The target is a formylmethanofuran dehydrogenase subunit E domain-containing protein from a Coatesbacteria bacterium.

Target sequence: MKWQRIPVDDIQVVYKRAVGFHGHSGPYLALGVVVGLYGLKKIGSTGYSGIEVVVRCRGNTPDTCFIDGLQVATGCTMGKRNLTWREGDGLSAEFRSGDKHIKFRVIDEYEEMAKNCPDYESGLEIVEEILNTSPEEIVEVIN

Starting nanobody, numbered sequentially along the chain rather than by an antibody scheme: QVQLQESGGGLVQPGGSLRLSCAASGTNLSRKWVGWYRQAPGKERELVASILPRGKPLYAESVEGRFTISRDNVKNTLYLQMNSLKPEDTAMYYCRDFRTESWGQGTQVTVSS

This is the structural model for those sequences.
């Protein structure tokens, strides 16, 4: 089987796809794309197949928009059964590919930034902030 | 070791102005998400203004057009210019560096009719 490839070096293209899937732009969607692309790079995957993702976030909107960002950015989906959501505080994702395993969380500063979004236009400014920030400044590796 | 020192509060009549300052030490306020919260008696702290790491200011709807946040990177100081003050603005005001989770002691703003 020949899988497509996630363009892991072009966050703007991937984010545009995410907005197309999700229906609108927002900070949690953007954080999901950042974590997803960074996870693919760190685990050495081109997405869609051969990789599994476990995402943790609170089970309410807007937090769950993080899941949509991860699905689009990784090609891991409920339909392919290689993405699973679990209830939890914060925003985190665990990536597995073969015997490789890595887990990230969004640092508190950026999660708080997404939570304290007062309106849609401010949300777009926060999205621009997230998409133009190095992922190493947004996420941290956890056990 | 991170210390945030708020100043500039006081008693002012409705329609008046105040400028709050937050001097920081042990942390650098530049290129970070920083902002001002306020807390009225019996209420939760609420974010009223912030500056995103790349410099874009954001405001709560209740203060937009009346408050202006700014940052002096040379002095490592955050400011809040508050104009057209209302009794509803009465609160203890705190600055915050969101990365360190530190809070200062705050500065009281009282707008009395």
């Amino acid at each position: 089987m020949k899988w497509q490839r996630i363009p892991v070096d072009d966050i703007q293209v991937v984010y545009k796809r995410a907005v197309g899937f999700h229906g609108h732009s927002g900070p949690y969607l953007a954080l999901g794309v950042v974590v997803g692309l960074y996870g693919l790079k760190k685990i050495g995957s081109t997405g869609y197949s051969g990789i599994e993702v476990v995402v943790r976030c609170r089970g309410n909107t807007p937090d769950t928009c993080f899941i949509d960002g991860l699905q689009v950015a990784t090609g891991c989906t409920m339909g392919k059964r290689n993405l699973t959501w679990r209830e939890g505080d914060g925003l985190s994702a665990e990536f597995r590919s073969g015997d490789k395993h890595i887990k990230f969380r969004v640092i508190d500063e950026y999660e708080e930034m997404a939570k304290n979004c007062p309106d849609y236009e401010s949300g777009l400014e926060i999205v621009e902030e997230i998409l133009n920030t190095s992922p190493e400044e947004i996420v941290e590796v956890i056990n | 070791q991170v210390q945030l020192q708020e100043s500039g509060g006081g008693l002012v009549q409705p329609g008046g102005s105040l400028r709050l300052s937050c001097a920081a030490s042990g942390t650098n306020l530049s290129r970070k998400w920083v902002g001002w919260y306020r807390q009225a008696p019996g209420k939760e702290r609420e974010l009223v203004a912030s500056i995103l790491p790349r410099g874009k200011p954001l405001y709560a709807e209740s203060v937009e057009g009346r408050f202006t946040i700014s940052r002096d990177n040379v002095k490592n100081t955050l400011y809040l210019q508050m104009n057209s003050l209302k009794p509803e603005d009465t609160a203890m005001y705190y600055c915050r560096d969101f990365r360190t989770e530190s809070w200062g002691q705050g500065t009281q703003v009282t707008v009395s009719s």

Every structure and outcome described here is a computed prediction, and none comes from a binding measurement.

The first mutant, W33K in CDR1 of the nanobody, is expected to hurt binding badly. In the starting design, our initial incumbent, Trp33 lies against the target's Glu109, Glu112, Met113 and Asn116, and its backbone forms a hydrogen bond with Glu109. With lysine, the model finds no reliable placement for the binder. A positive charge might seem well suited to the nearby glutamates, but a thin, flexible chain probably cannot replace the broad surface of an aromatic ring.

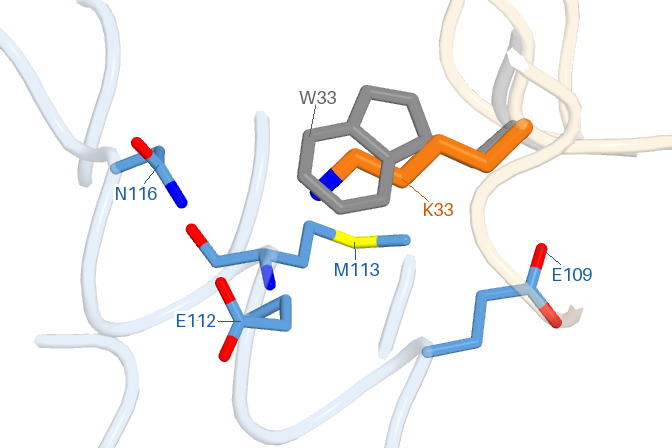
W33K overlaid on the incumbent's pose beside target Glu109, Glu112, Met113 and Asn116, with the old side chain in gray, the new one in orange and target residues in blue. Throughout, dashed lines are the polar contacts of just the one model drawn; the description keeps to bonds found in a majority of the models.

N28T, also in CDR1, is expected to make little difference. Neither asparagine nor threonine keeps a steady contact with the target, so this exchange of small polar side chains has little to act on. Elsewhere, the binder's Glu101 no longer sits close to the like-charged Asp108 of the target, but no clear benefit follows. The starting design remains the incumbent.

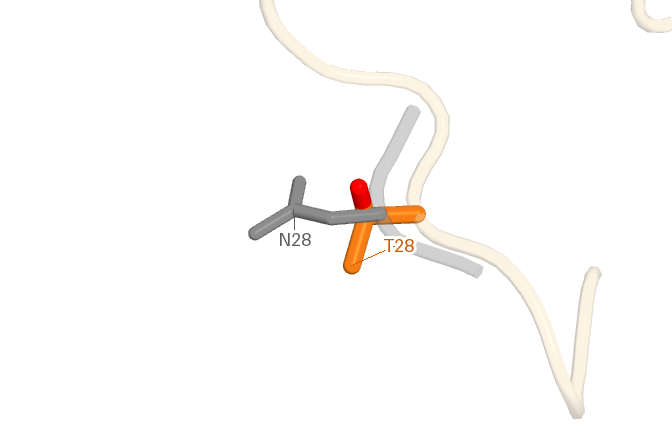
N28T, with no target residue near enough to be drawn.

The substitution W33M is expected to hurt. Methionine preserves the backbone hydrogen bond to the target's Glu109 and still rests against Glu109 and Met113, but it gives up tryptophan's contacts with Glu112 and Asn116. It fares less badly than lysine, which suggests that an uncharged, hydrophobic chain supplies part of what the ring provides. Trp33 stays.

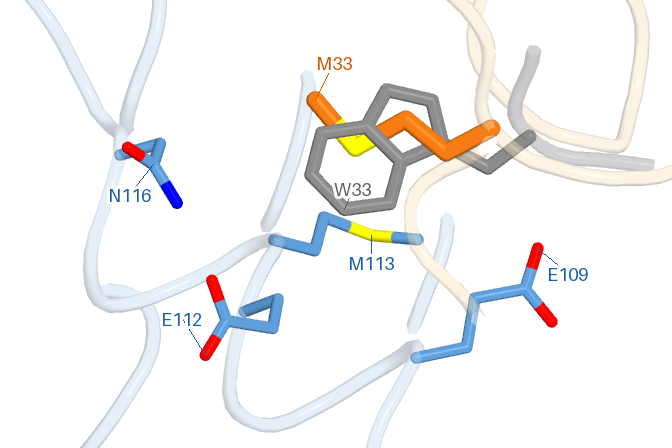
W33M with target Glu109, Glu112, Met113 and Asn116.

In CDR2, L52H is expected to hurt severely. The binder's Leu52 nestles among Met113, Glu125, Ile126 and Glu129 of the target, and the histidine mutant has no dependable bound arrangement. Methionine and isoleucine are nonpolar, as are the carbon stems of the glutamates, so this site can be greasier than its charges imply. A flat, polar ring is plausibly a poor match in both shape and chemistry.

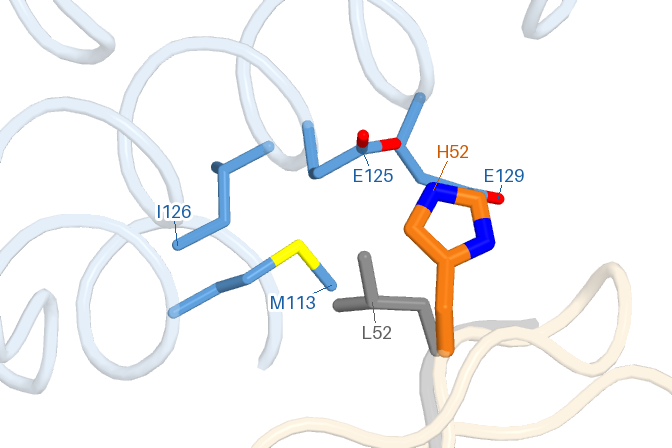
L52H overlaid on the incumbent's pose, with target Met113, Glu125, Ile126 and Glu129.

One position along, P53F is expected to do serious harm. Pro53 of the binder sits against the target's Met113 and Glu129, whereas with phenylalanine the complex cannot be modelled with confidence. Proline is compact, and its ring restricts the backbone. Phenylalanine adds bulk while removing that restraint, and either change could disturb the way CDR2 meets the target.

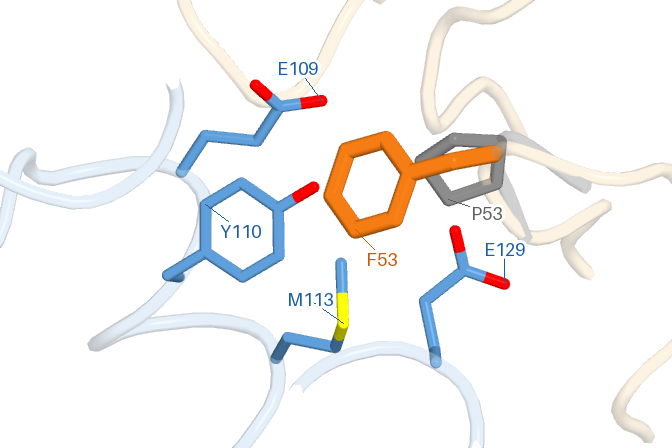
P53F overlaid on the incumbent's pose, with target Glu109, Tyr110, Met113 and Glu129.

P53L is likewise expected to hurt a great deal. Leucine is smaller than phenylalanine and chemically suited to a methionine neighbor, yet no trustworthy docking geometry emerges to replace proline's fit against the target's Met113 and Glu129. Hydrophobic character alone appears insufficient here.

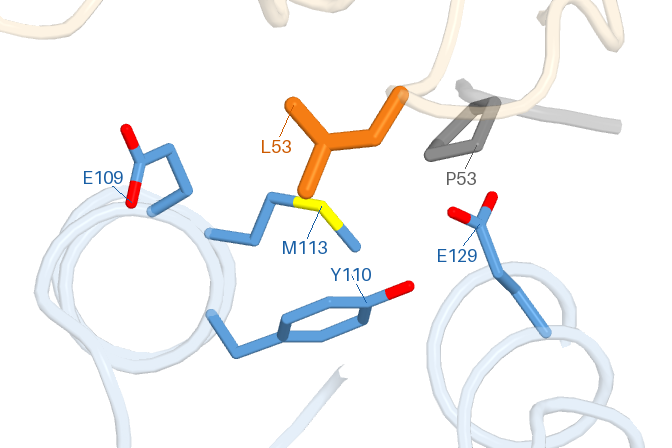
L52's neighbor in the P53L mutant, with target Glu109, Tyr110, Met113 and Glu129.

A large loss of binding is expected from L52F. Where leucine fits among the target's Met113, Glu125, Ile126 and Glu129, phenylalanine leaves the binder's position uncertain. This ring is nonpolar, so polarity cannot be the whole explanation for the histidine result. The site may simply lack room for a rigid ring.

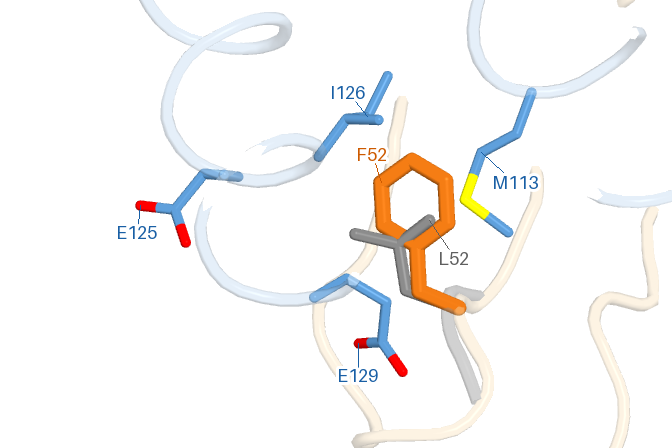
L52F overlaid on the incumbent's pose, with target Met113, Glu125, Ile126 and Glu129.

The mutant L52I is expected to hurt heavily as well. Isoleucine still touches the target's Met113 and Glu125, but no longer reaches Ile126 or Glu129. The two side chains have the same atoms, with isoleucine branching one carbon nearer the backbone. Taken with the ring substitutions, this points to a site that selects for leucine's particular shape. A substitution that is conservative on paper need not be conservative in a close-fitting interface.

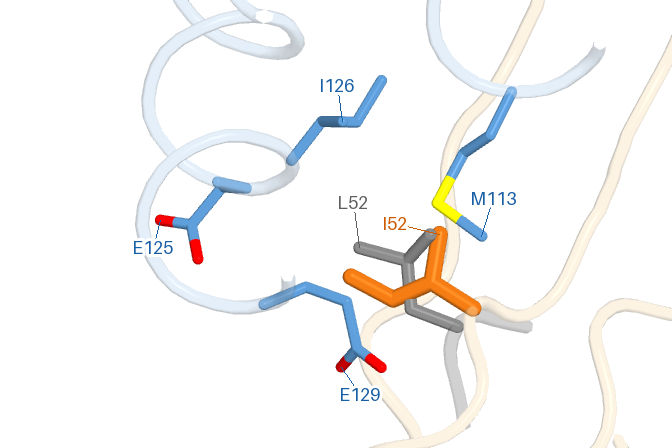
L52I with target Met113, Glu125, Ile126 and Glu129.

P53G is expected to hurt sharply. Glycine removes the ring that rests on the target's Met113 and Glu129, and the model cannot settle on a convincing complex. Excess bulk cannot be blamed this time. Since larger and smaller residues both fare poorly, proline probably contributes a combination of compact packing and backbone rigidity. The incumbent is still the starting design.

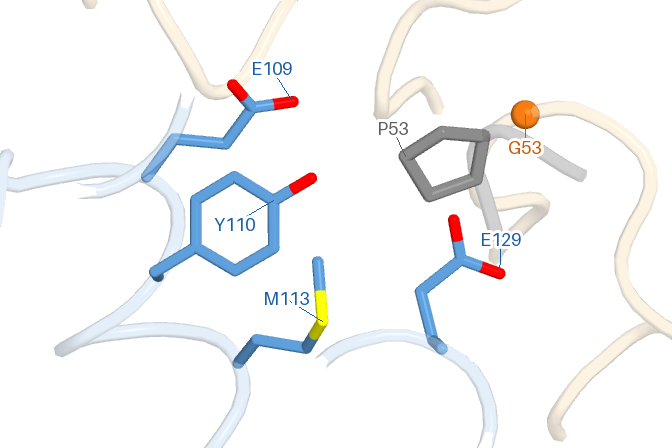
P53G overlaid on the incumbent's pose, with target Glu109, Tyr110, Met113 and Glu129.

Y59F, further along CDR2, is expected to neither help nor hurt appreciably. The binder's Tyr59 only grazes Pro118 of the target, and phenylalanine does the same. The hydroxyl group that distinguishes them seems to contribute little at this fringe of the interface, and the substitution is not carried forward.

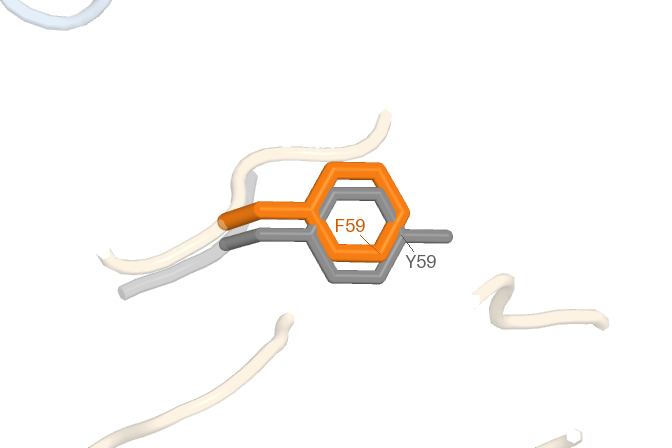
Y59F, with no target residue in drawing range.

With L58N, binding is expected to suffer greatly. Leu58 in CDR2 leans on the target's Ser122 and Ile126, and the asparagine mutant yields no credible binding mode. Asparagine branches much as leucine does but ends in a polar amide. Covering an amide with an isoleucine costs it hydrogen bonds to water, which may explain why a similar outline is not enough.

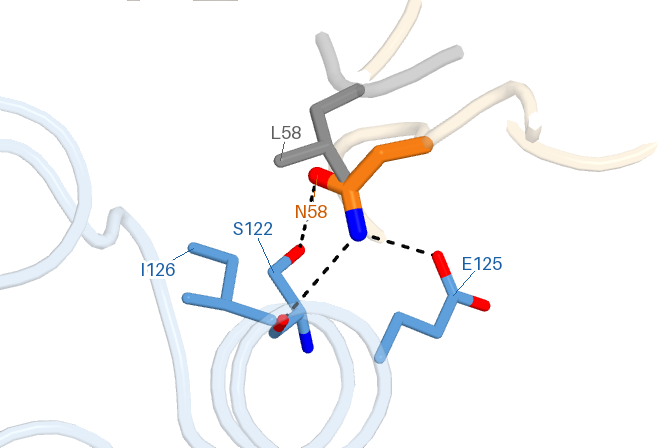
L58N with target Ser122, Glu125 and Ile126.

Turning to CDR3, R99N is expected to hurt. Arg99 of the binder lies along the target's Glu109 and forms a salt bridge with it. The shorter, neutral asparagine instead hydrogen-bonds to the backbone of Glu109 and touches both Glu109 and Met113.

The binder also shifts on the target. Its Trp33 leaves Glu109 and Glu112 and picks up Cys117, Pro118 and Ser122, while its framework residue Leu47 loses Asn116. The new contacts evidently do not repay the lost ones, and the salt bridge may help hold the nanobody in register. Arg99 is retained.

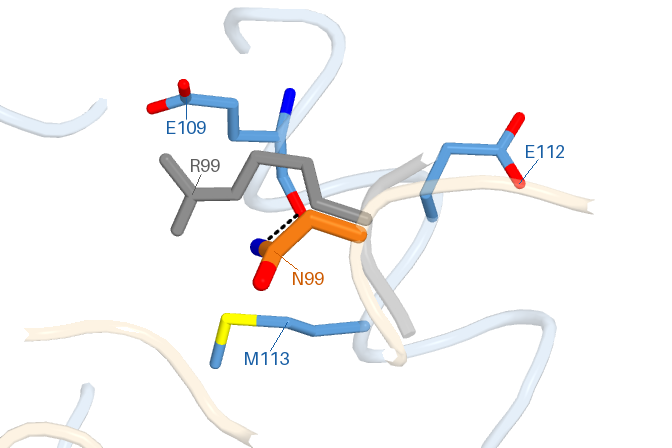
R99N with target Glu109, Glu112 and Met113, the earlier binder overlaid on the mutant's pose.

K32H, in CDR1, is expected to help. Lysine and histidine both make only glancing contact with the target's Glu109, and the other change is that the binder's Leu47 loses its contact with Asn116. These contacts do not explain the gain. This mutant becomes the incumbent, so His32 is carried forward.

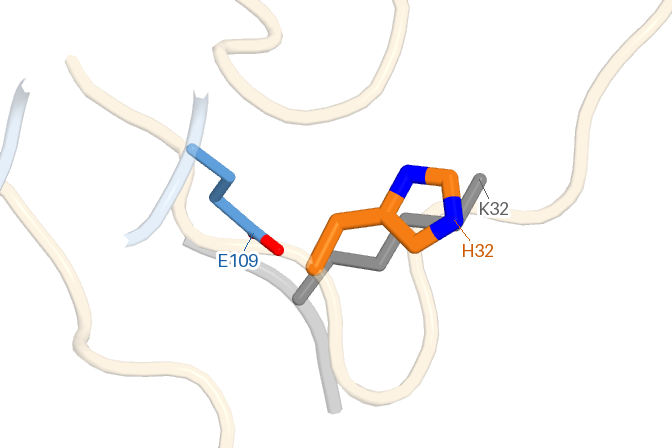
K32H with target Glu109.

On this new background, W33Y is expected to help. The incumbent's Trp33 touches the target's Glu109, Glu112 and Met113. Tyrosine keeps the backbone hydrogen bond to Glu109 and the packing against Glu109 and Met113, lets go of Glu112, and adds a hydrogen bond to Asn116. Around it, the binder's Leu47 regains Asn116, and Phe98 in CDR3 settles against Glu109 and Glu112.

A reasonable reading is that tyrosine preserves the aromatic surface that lysine and methionine lack, while offering a polar group to Asn116 and perhaps leaving room for Phe98. The double mutant takes over as the incumbent.

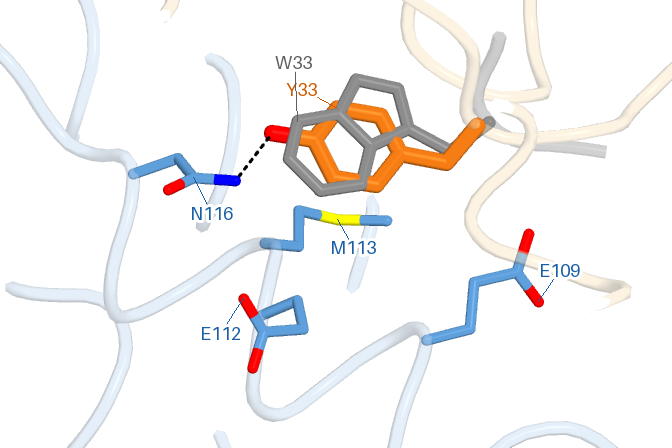
W33Y with target Glu109, Glu112, Met113 and Asn116.

L52H, now added to the incumbent carrying His32 and Tyr33, is again expected to hurt severely. Leu52 still sits among the target's Met113, Glu125, Ile126 and Glu129, and histidine again leaves the model without a reliable complex. The gains in CDR1 apparently do not relax the demand for leucine in CDR2, so the incumbent stands.

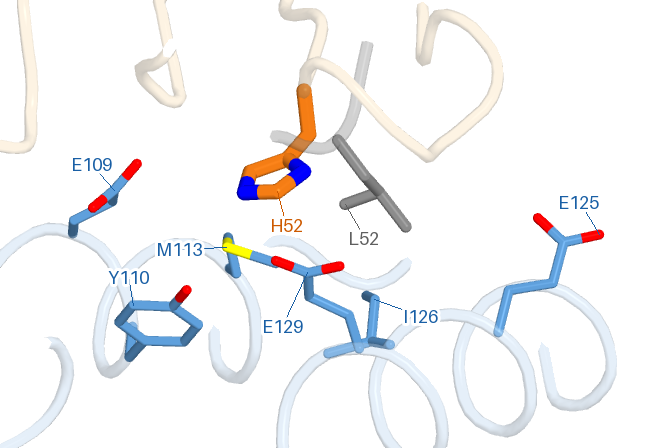
L52H with target Glu109, Tyr110, Met113, Glu125, Ile126 and Glu129.

The best design overall therefore carries K32H and W33Y. It is predicted to bind far better than the starting nanobody, and its interface is modelled with confidence.

Final sequence: QVQLQESGGGLVQPGGSLRLSCAASGTNLSRHYVGWYRQAPGKERELVASILPRGKPLYAESVEGRFTISRDNVKNTLYLQMNSLKPEDTAMYYCRDFRTESWGQGTQVTVSS

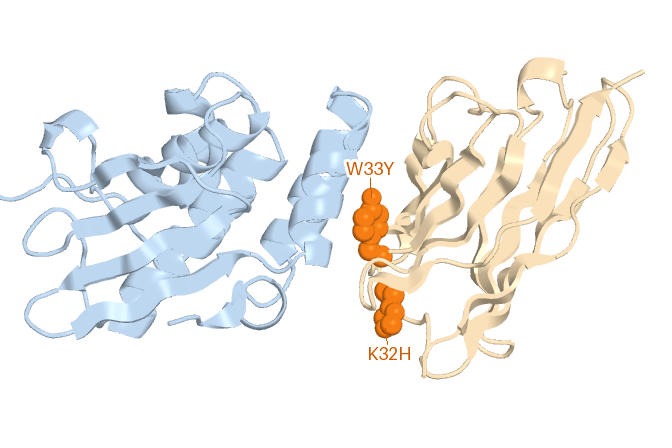
The whole final complex, with the target in pale blue, the binder in pale orange and the side chains that differ from the start as orange spheres.

This target presents a mostly helical surface on which nonpolar Met113 and Ile126 lie among glutamates. The predictions favor covering those nonpolar residues with closely fitting CDR2 side chains: leucine at binder position 52, proline at 53 and leucine at 58. At 33 they favor an aromatic ring, with tyrosine, which hydrogen-bonds to the target's Asn116, the best of those tried alongside His32. Histidine is preferred to lysine at 32, for reasons the contacts leave open.

Around that core, the predictions favor a long, positive side chain at binder position 99 to pair with the target's Glu109. The final model also has the binder's Lys56 in a salt bridge with Glu125, Arg54 hydrogen-bonded to Glu129 and Asn132, Phe98 against Glu109 and Glu112, and Leu47 against Asn116, although none of these binder positions is tested by substitution.

The changes to avoid, by the same predictions, are rings or altered branching at 52, replacing the proline at 53, a polar amide at 58, flexible chains in place of the ring at 33, and loss of the salt bridge at 99. Mild substitutions at the peripheral positions 28 and 59 are expected to matter little.